# A helical minibinder against a Greek key crystallin protein

The starting binder covers a largely hydrophobic helical stretch near the target's N-terminus and reaches onto charged strands nearby. The target is a beta/gamma crystallin 'Greek key' domain-containing protein from Euteleostomi, and the binder has 78 residues and three helices.

Target: MNIFTKVPGLAKQTSKLGSVLQRAFYGSSGRVTLFEQRNFAGRRLDLTSDCQKLSEKNFPDRCNSVQVESGAWVAYEHENFRGRQYLWDMFDKGEYNCTDRWCAQGDHISSVRAVKQDNNPPRAQLFERAGFSGKKTELQDDIPNLMSRYSLSRVSSIRVMGGTWVAYQEPNYRGAHYTLEKKDYNNFSDWGAQNSTIGSIRRIRFS

Starting binder: SNLKEAAEIWKKNEPEFMALAGEKEGREMLRMLEEAIRMMRKLDKMDPNSPEYRRLFRKLKRLVKRILRKLRRLMARN

All structures and binding effects here are computed, and only experiments could confirm them. Each round is compared with the baseline, the best design up to that point.

## The target's N-terminal helices and nearby strands

Round 1, p.Ser1Lys + p.Ala6Pro + p.Asn78Gly, is predicted to be severely damaging. The model finds no reliable placement for the binder. Proline probably disturbs helix 1 where the alanine grazes target Leu17 and Val20, while glycine removes a side chain lying against target Asn2 and Phe4.

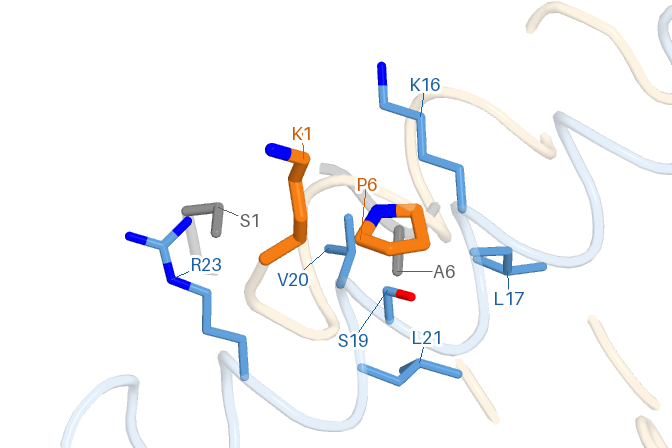
Replacements p.Ala6Pro + p.Ser1Lys on the earlier pose, with old side chains gray, new ones orange and target residues, including Leu17, Val20 and Arg23, blue. In every panel, a dashed line is a polar contact in that particular model; some don't hold up in repeat predictions, and the text doesn't count them.

Round 2, p.Tyr53Asp + p.Leu60Trp + p.Leu71Gln, is predicted to be tolerated, ranking about level with the baseline. Binder Asp53 trades packing on target Arg44 for a salt bridge to target Arg31, and binder Gln71 hydrogen bonds to the backbone of target Thr14. The tryptophan, however, only brushes target Phe25. Gains and losses may cancel, and the baseline stays.

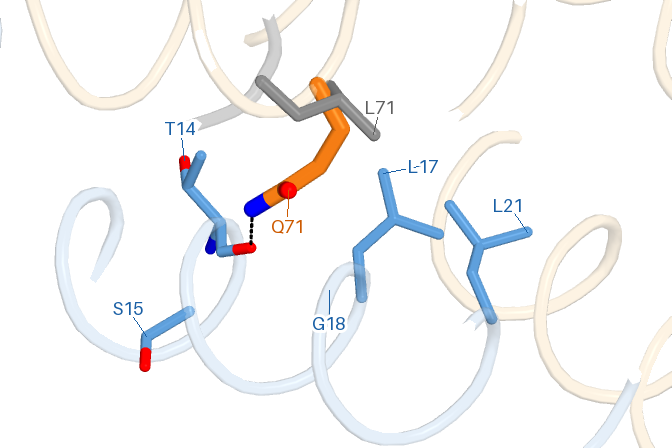
Replacement p.Leu71Gln beside target Thr14, Leu17, Gly18 and Leu21.

With p.Pro48Val + p.Tyr53Asp + p.Leu68Ile, round 3 ranks far worse. No dependable complex emerges to explain why. Since the aspartate is tolerated in round 2, suspicion falls on the lost loop proline or on the beta-branched isoleucine, which replaces a leucine resting on target Gly18 and Leu21.

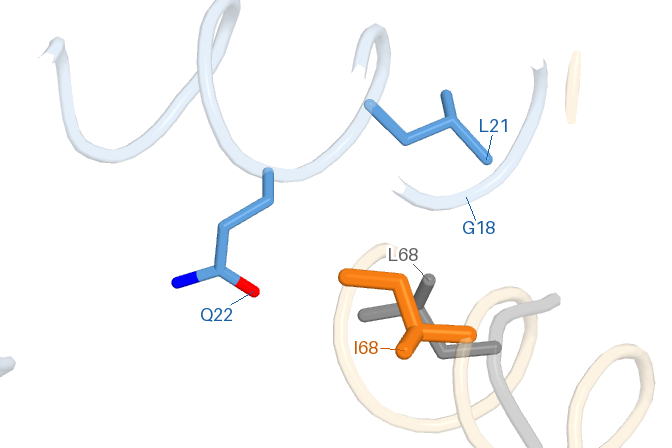
Replacement p.Leu68Ile on the earlier pose, with target Gly18, Leu21 and Gln22.

## The face of binder helix 3

In round 4, p.Met40Lys + p.Val64Arg + p.Leu68Met, the modelled interface improves. Binder Arg64 keeps the valine's contact with target Phe25 and adds a salt bridge to target Glu69, despite the like charge of nearby target Arg31. Binder Met68 also settles on that phenylalanine, while Lys40 lets go of it. Long, flexible side chains on helix 3 may suit the ring, though no single replacement can take the credit. All three enter the baseline.

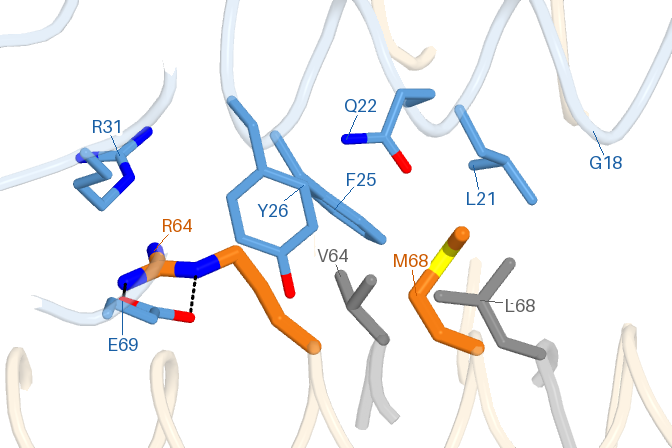
Replacements p.Val64Arg + p.Leu68Met with target Leu21, Phe25, Arg31 and Glu69.

Round 5, p.Tyr53Glu + p.Phe57Gln + p.Met75Phe, is predicted to be advantageous. Binder positions 53 and 57 release the strand around target Arg44, and the pose shifts. Where the methionine touches only target Thr14, binder Phe75 also reaches target Phe4 and Phe91, and its backbone hydrogen bonds to target Arg205. An aromatic cluster plausibly favors this placement, perhaps helped by releasing the strand.

All three replacements are carried forward. In this baseline, binder Arg64 hydrogen bonds to the backbone of target Phe25, and both it and binder Met68 gain contact with target Tyr26.

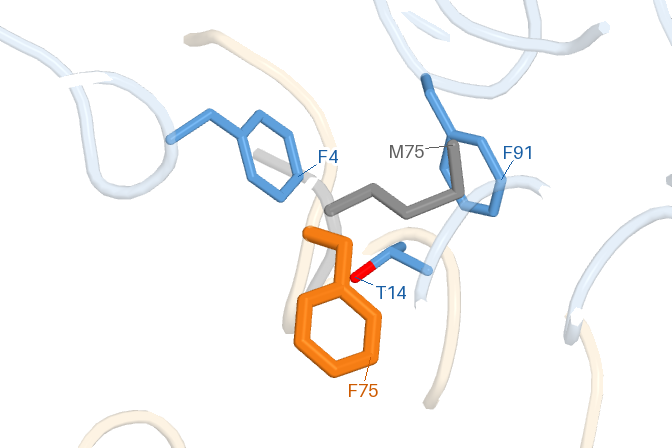
Replacement p.Met75Phe among target Phe4, Thr14 and Phe91.

Round 6, p.Arg64Val + p.Met68Asn + p.Leu71Glu, is much less likely to bind, by the model. The binder moves, and its positions 68 and 71 give up target Met90, with Tyr26 and Phe91 of the target also lost. The asparagine finds backbone hydrogen bonds at target Leu21 and Gln22, but these seem poor compensation for hydrophobic packing.

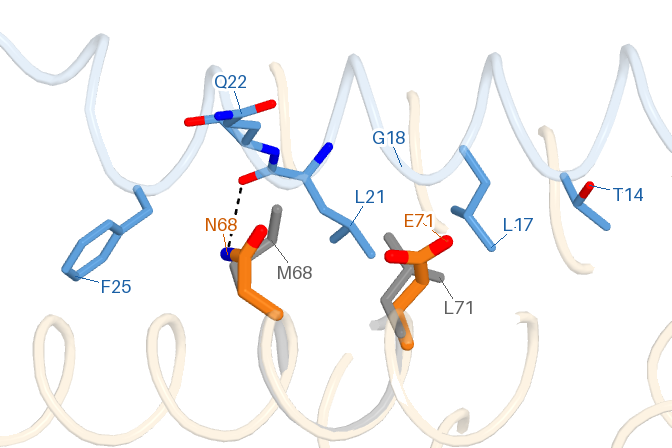
Replacements p.Met68Asn + p.Leu71Glu near target Leu17, Gly18, Leu21 and Gln22.

## Binder helix 1 and the C-terminal tail

Round 7 brings p.Leu3Thr + p.Ile9Val + p.Asn78Lys, which is expected to hurt badly. Binder Thr3 scarcely reaches target Ala24 and Phe25, both covered by the leucine, and the valine keeps target Leu17 but loses target Lys16. Binder residue 78 makes little contact either way, so thinner packing along helix 1 is the likelier cause.

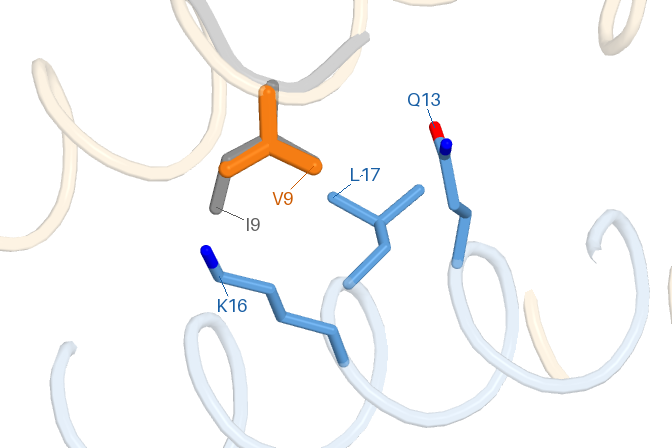
Replacement p.Ile9Val with target Gln13, Lys16 and Leu17.

After p.Phe17His + p.Arg72Glu + p.Arg77Gln in round 8, the modelled interface deteriorates sharply. In the baseline, binder Arg72 and Arg77 form salt bridges with target Glu95 and Asp92 respectively, and neither successor holds a steady contact. The histidine also loses most of the phenylalanine's packing on target Leu10 and Leu17. Both losses may contribute.

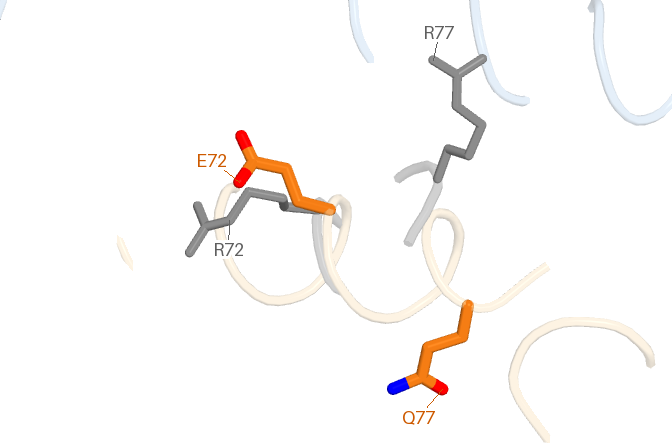
Replacements p.Arg77Gln + p.Arg72Glu, with no target residue near enough to draw.

## Around target Phe25, Met90 and Phe91

Round 9, p.Phe17Leu + p.Lys61Leu + p.Met68Thr, ranks far worse. Binder Met68 spans target Leu21, Phe25, Tyr26, Ser70 and Met90, whereas threonine retains only the tyrosine and is probably too short. The leucine at binder position 17 also misses target Leu10. The binder docks differently, which makes blame hard to assign.

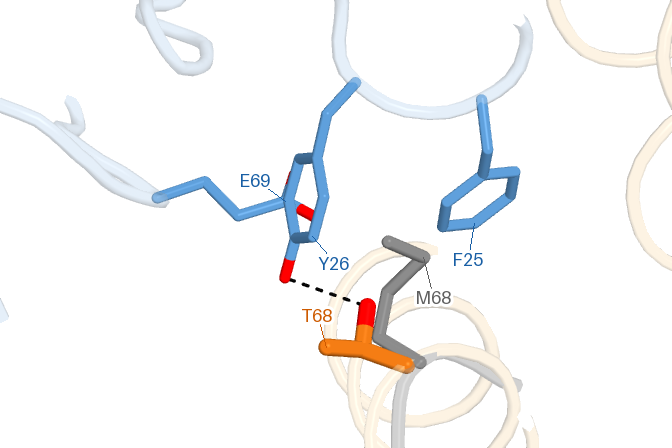
Replacement p.Met68Thr beside target Phe25, Tyr26 and Glu69.

The combination in round 10, p.Arg64Val + p.Met68Leu + p.Arg72Glu, is predicted to be highly damaging. Valine cannot supply the arginine's hydrogen bond to target Phe25, and leucine lies toward target Gly18 and Gln22 instead of target Tyr26 and Met90. The charge reversal removes the salt bridge to target Glu95 and may repel it.

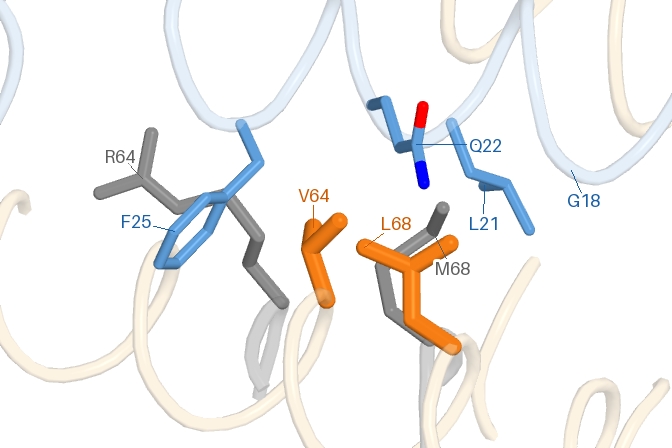
Replacements p.Met68Leu + p.Arg64Val with target Gly18, Leu21, Gln22 and Phe25.

Round 11, p.Arg64Val + p.Met68Leu + p.Leu71Ile, leaves the design far less likely to bind, by the model. There is no trustworthy pose to inspect. The baseline's Leu71 sits against target Leu17, Met90 and Phe91, and all three newcomers are hydrophobic, suggesting that this face needs the appropriate reach and shape as well.

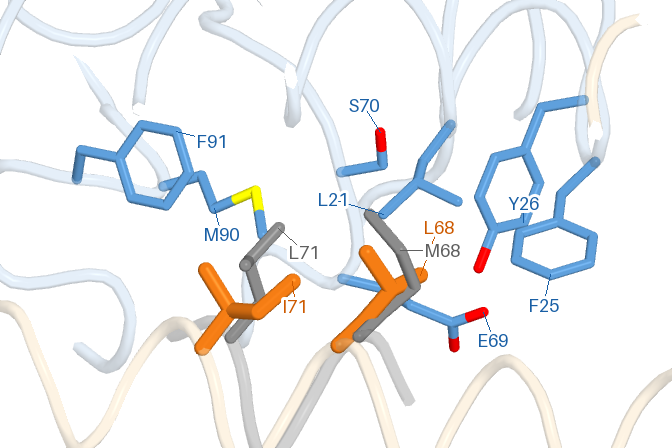
Replacements p.Met68Leu + p.Leu71Ile on the earlier pose, near target Phe25, Tyr26, Met90 and Phe91.

Round 12, p.Glu5Leu + p.Lys65Tyr + p.Phe75Leu, ranks worse. Binder position 5 still touches target Val20, and the tyrosine finds no lasting partner. Binder Leu75 keeps target Thr14 but loses target Phe4, Phe91 and Arg205, consistent with a preference for an aromatic ring here.

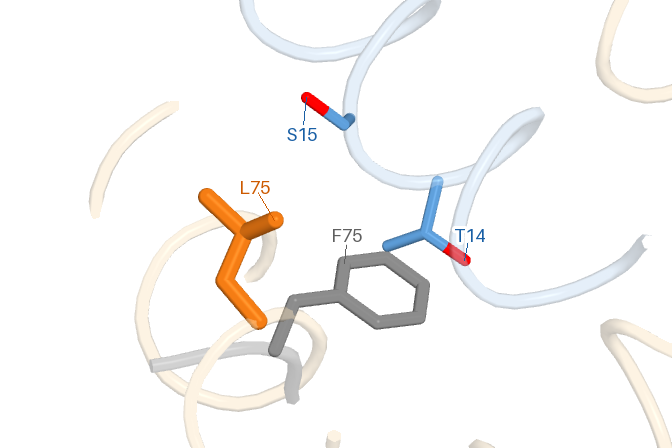
Replacement p.Phe75Leu next to target Thr14 and Ser15.

In round 13, p.Arg64Ile + p.Arg72Glu + p.Phe75Met is expected to hurt greatly. The isoleucine touches target Ala24 and Phe25 without a hydrogen bond, the glutamate has no stable contact, and the methionine reaches only target Thr14. The pose shifts, probably because several anchors of helix 3 go together.

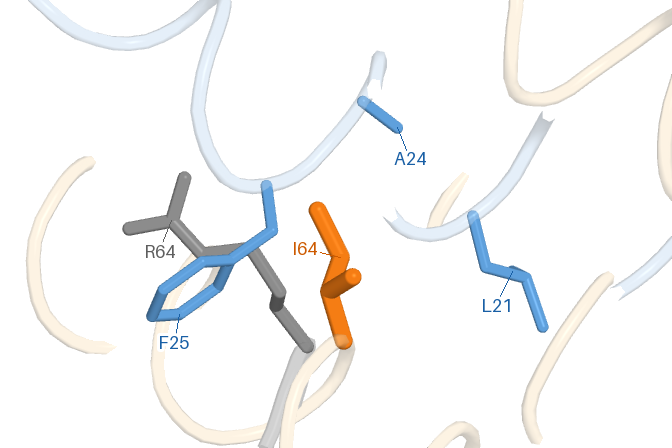
Replacement p.Arg64Ile with target Leu21, Ala24 and Phe25.

## The binder helices flanking target Leu17

With p.Ile9Thr + p.Leu20Met + p.Arg64Glu in round 14, the modelled interface deteriorates drastically. The binder cannot be placed with confidence, so explanations are tentative. Threonine may weaken packing on target Lys16 and Leu17, and glutamate cannot donate the arginine's hydrogen bond to the target backbone.

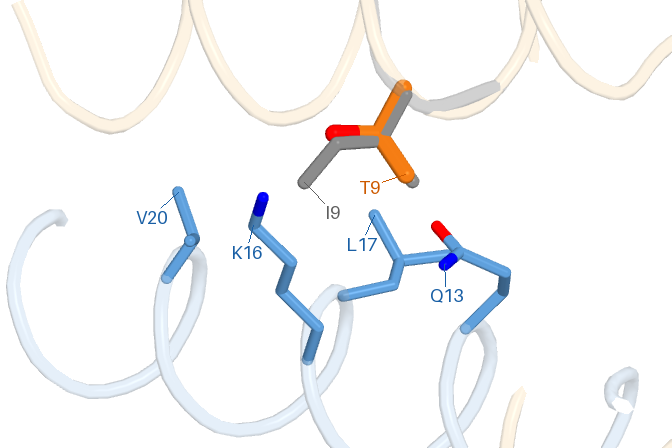
Replacement p.Ile9Thr on the earlier pose, with target Gln13, Lys16, Leu17 and Val20.

Round 15, p.Phe17Lys + p.Leu71Gln + p.Ala76Val, is predicted to be strongly damaging. The lysine leaves target Leu10 and Leu17, the valine leaves target Phe91, and the glutamine touches only target Leu21. That glutamine is tolerated in round 2, so either its companions do the harm or leucine matters more once it lies against target Met90 and Phe91.

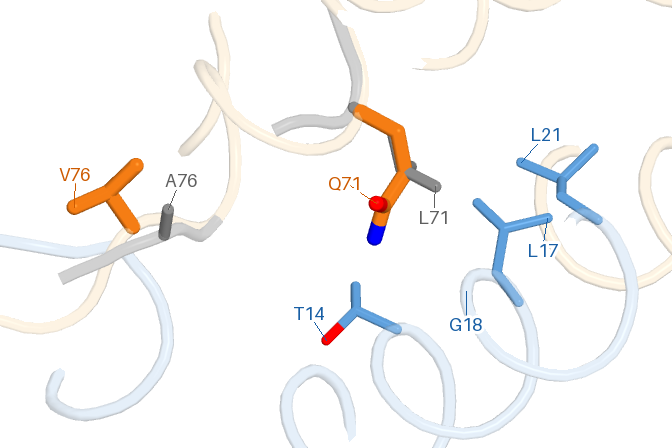
Replacements p.Leu71Gln + p.Ala76Val with target Thr14, Leu17, Gly18 and Leu21.

## The whole interface

The best design is the round 5 baseline, carrying p.Met40Lys + p.Tyr53Glu + p.Phe57Gln + p.Val64Arg + p.Leu68Met + p.Met75Phe. It ranks far better than the start, and its interface is predicted with confidence.

Final binder: SNLKEAAEIWKKNEPEFMALAGEKEGREMLRMLEEAIRMKRKLDKMDPNSPEERRLQRKLKRLRKRIMRKLRRLFARN

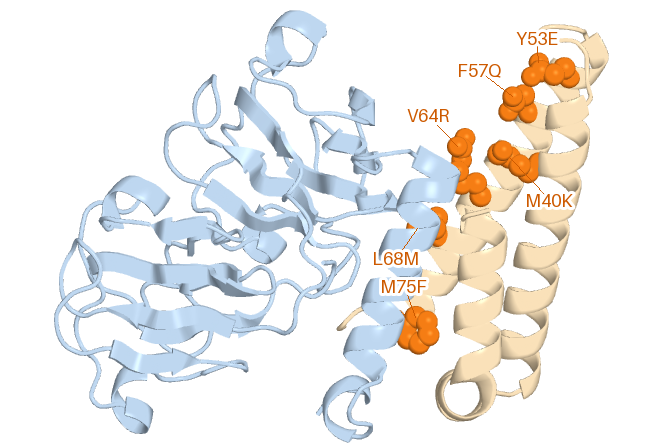
The final complex, with the target pale blue, the binder pale orange and side chains that differ from the start as orange spheres.

The predictions favor a helix 3 that links the target's N-terminal helices to its loop from Met90 to Glu95. On the binder, that means a long, flexible Met68, a hydrophobic Leu71 and an aromatic Phe75. Binder arginines supply the polar anchors: Arg64 to the backbone of target Phe25, Arg72 to target Glu95 and Arg77 to target Asp92. On binder helix 1, the model favors substantial hydrophobic side chains at Leu3, Ile9 and Phe17, while the aromatics at binder positions 53 and 57 on helix 3 appear dispensable.

The predictions argue against proline within helix 1, shorter or polar side chains at the hydrophobic anchors, and acids at binder positions 64 and 72. Because the replacements come in groups, each of these single-position preferences remains an inference.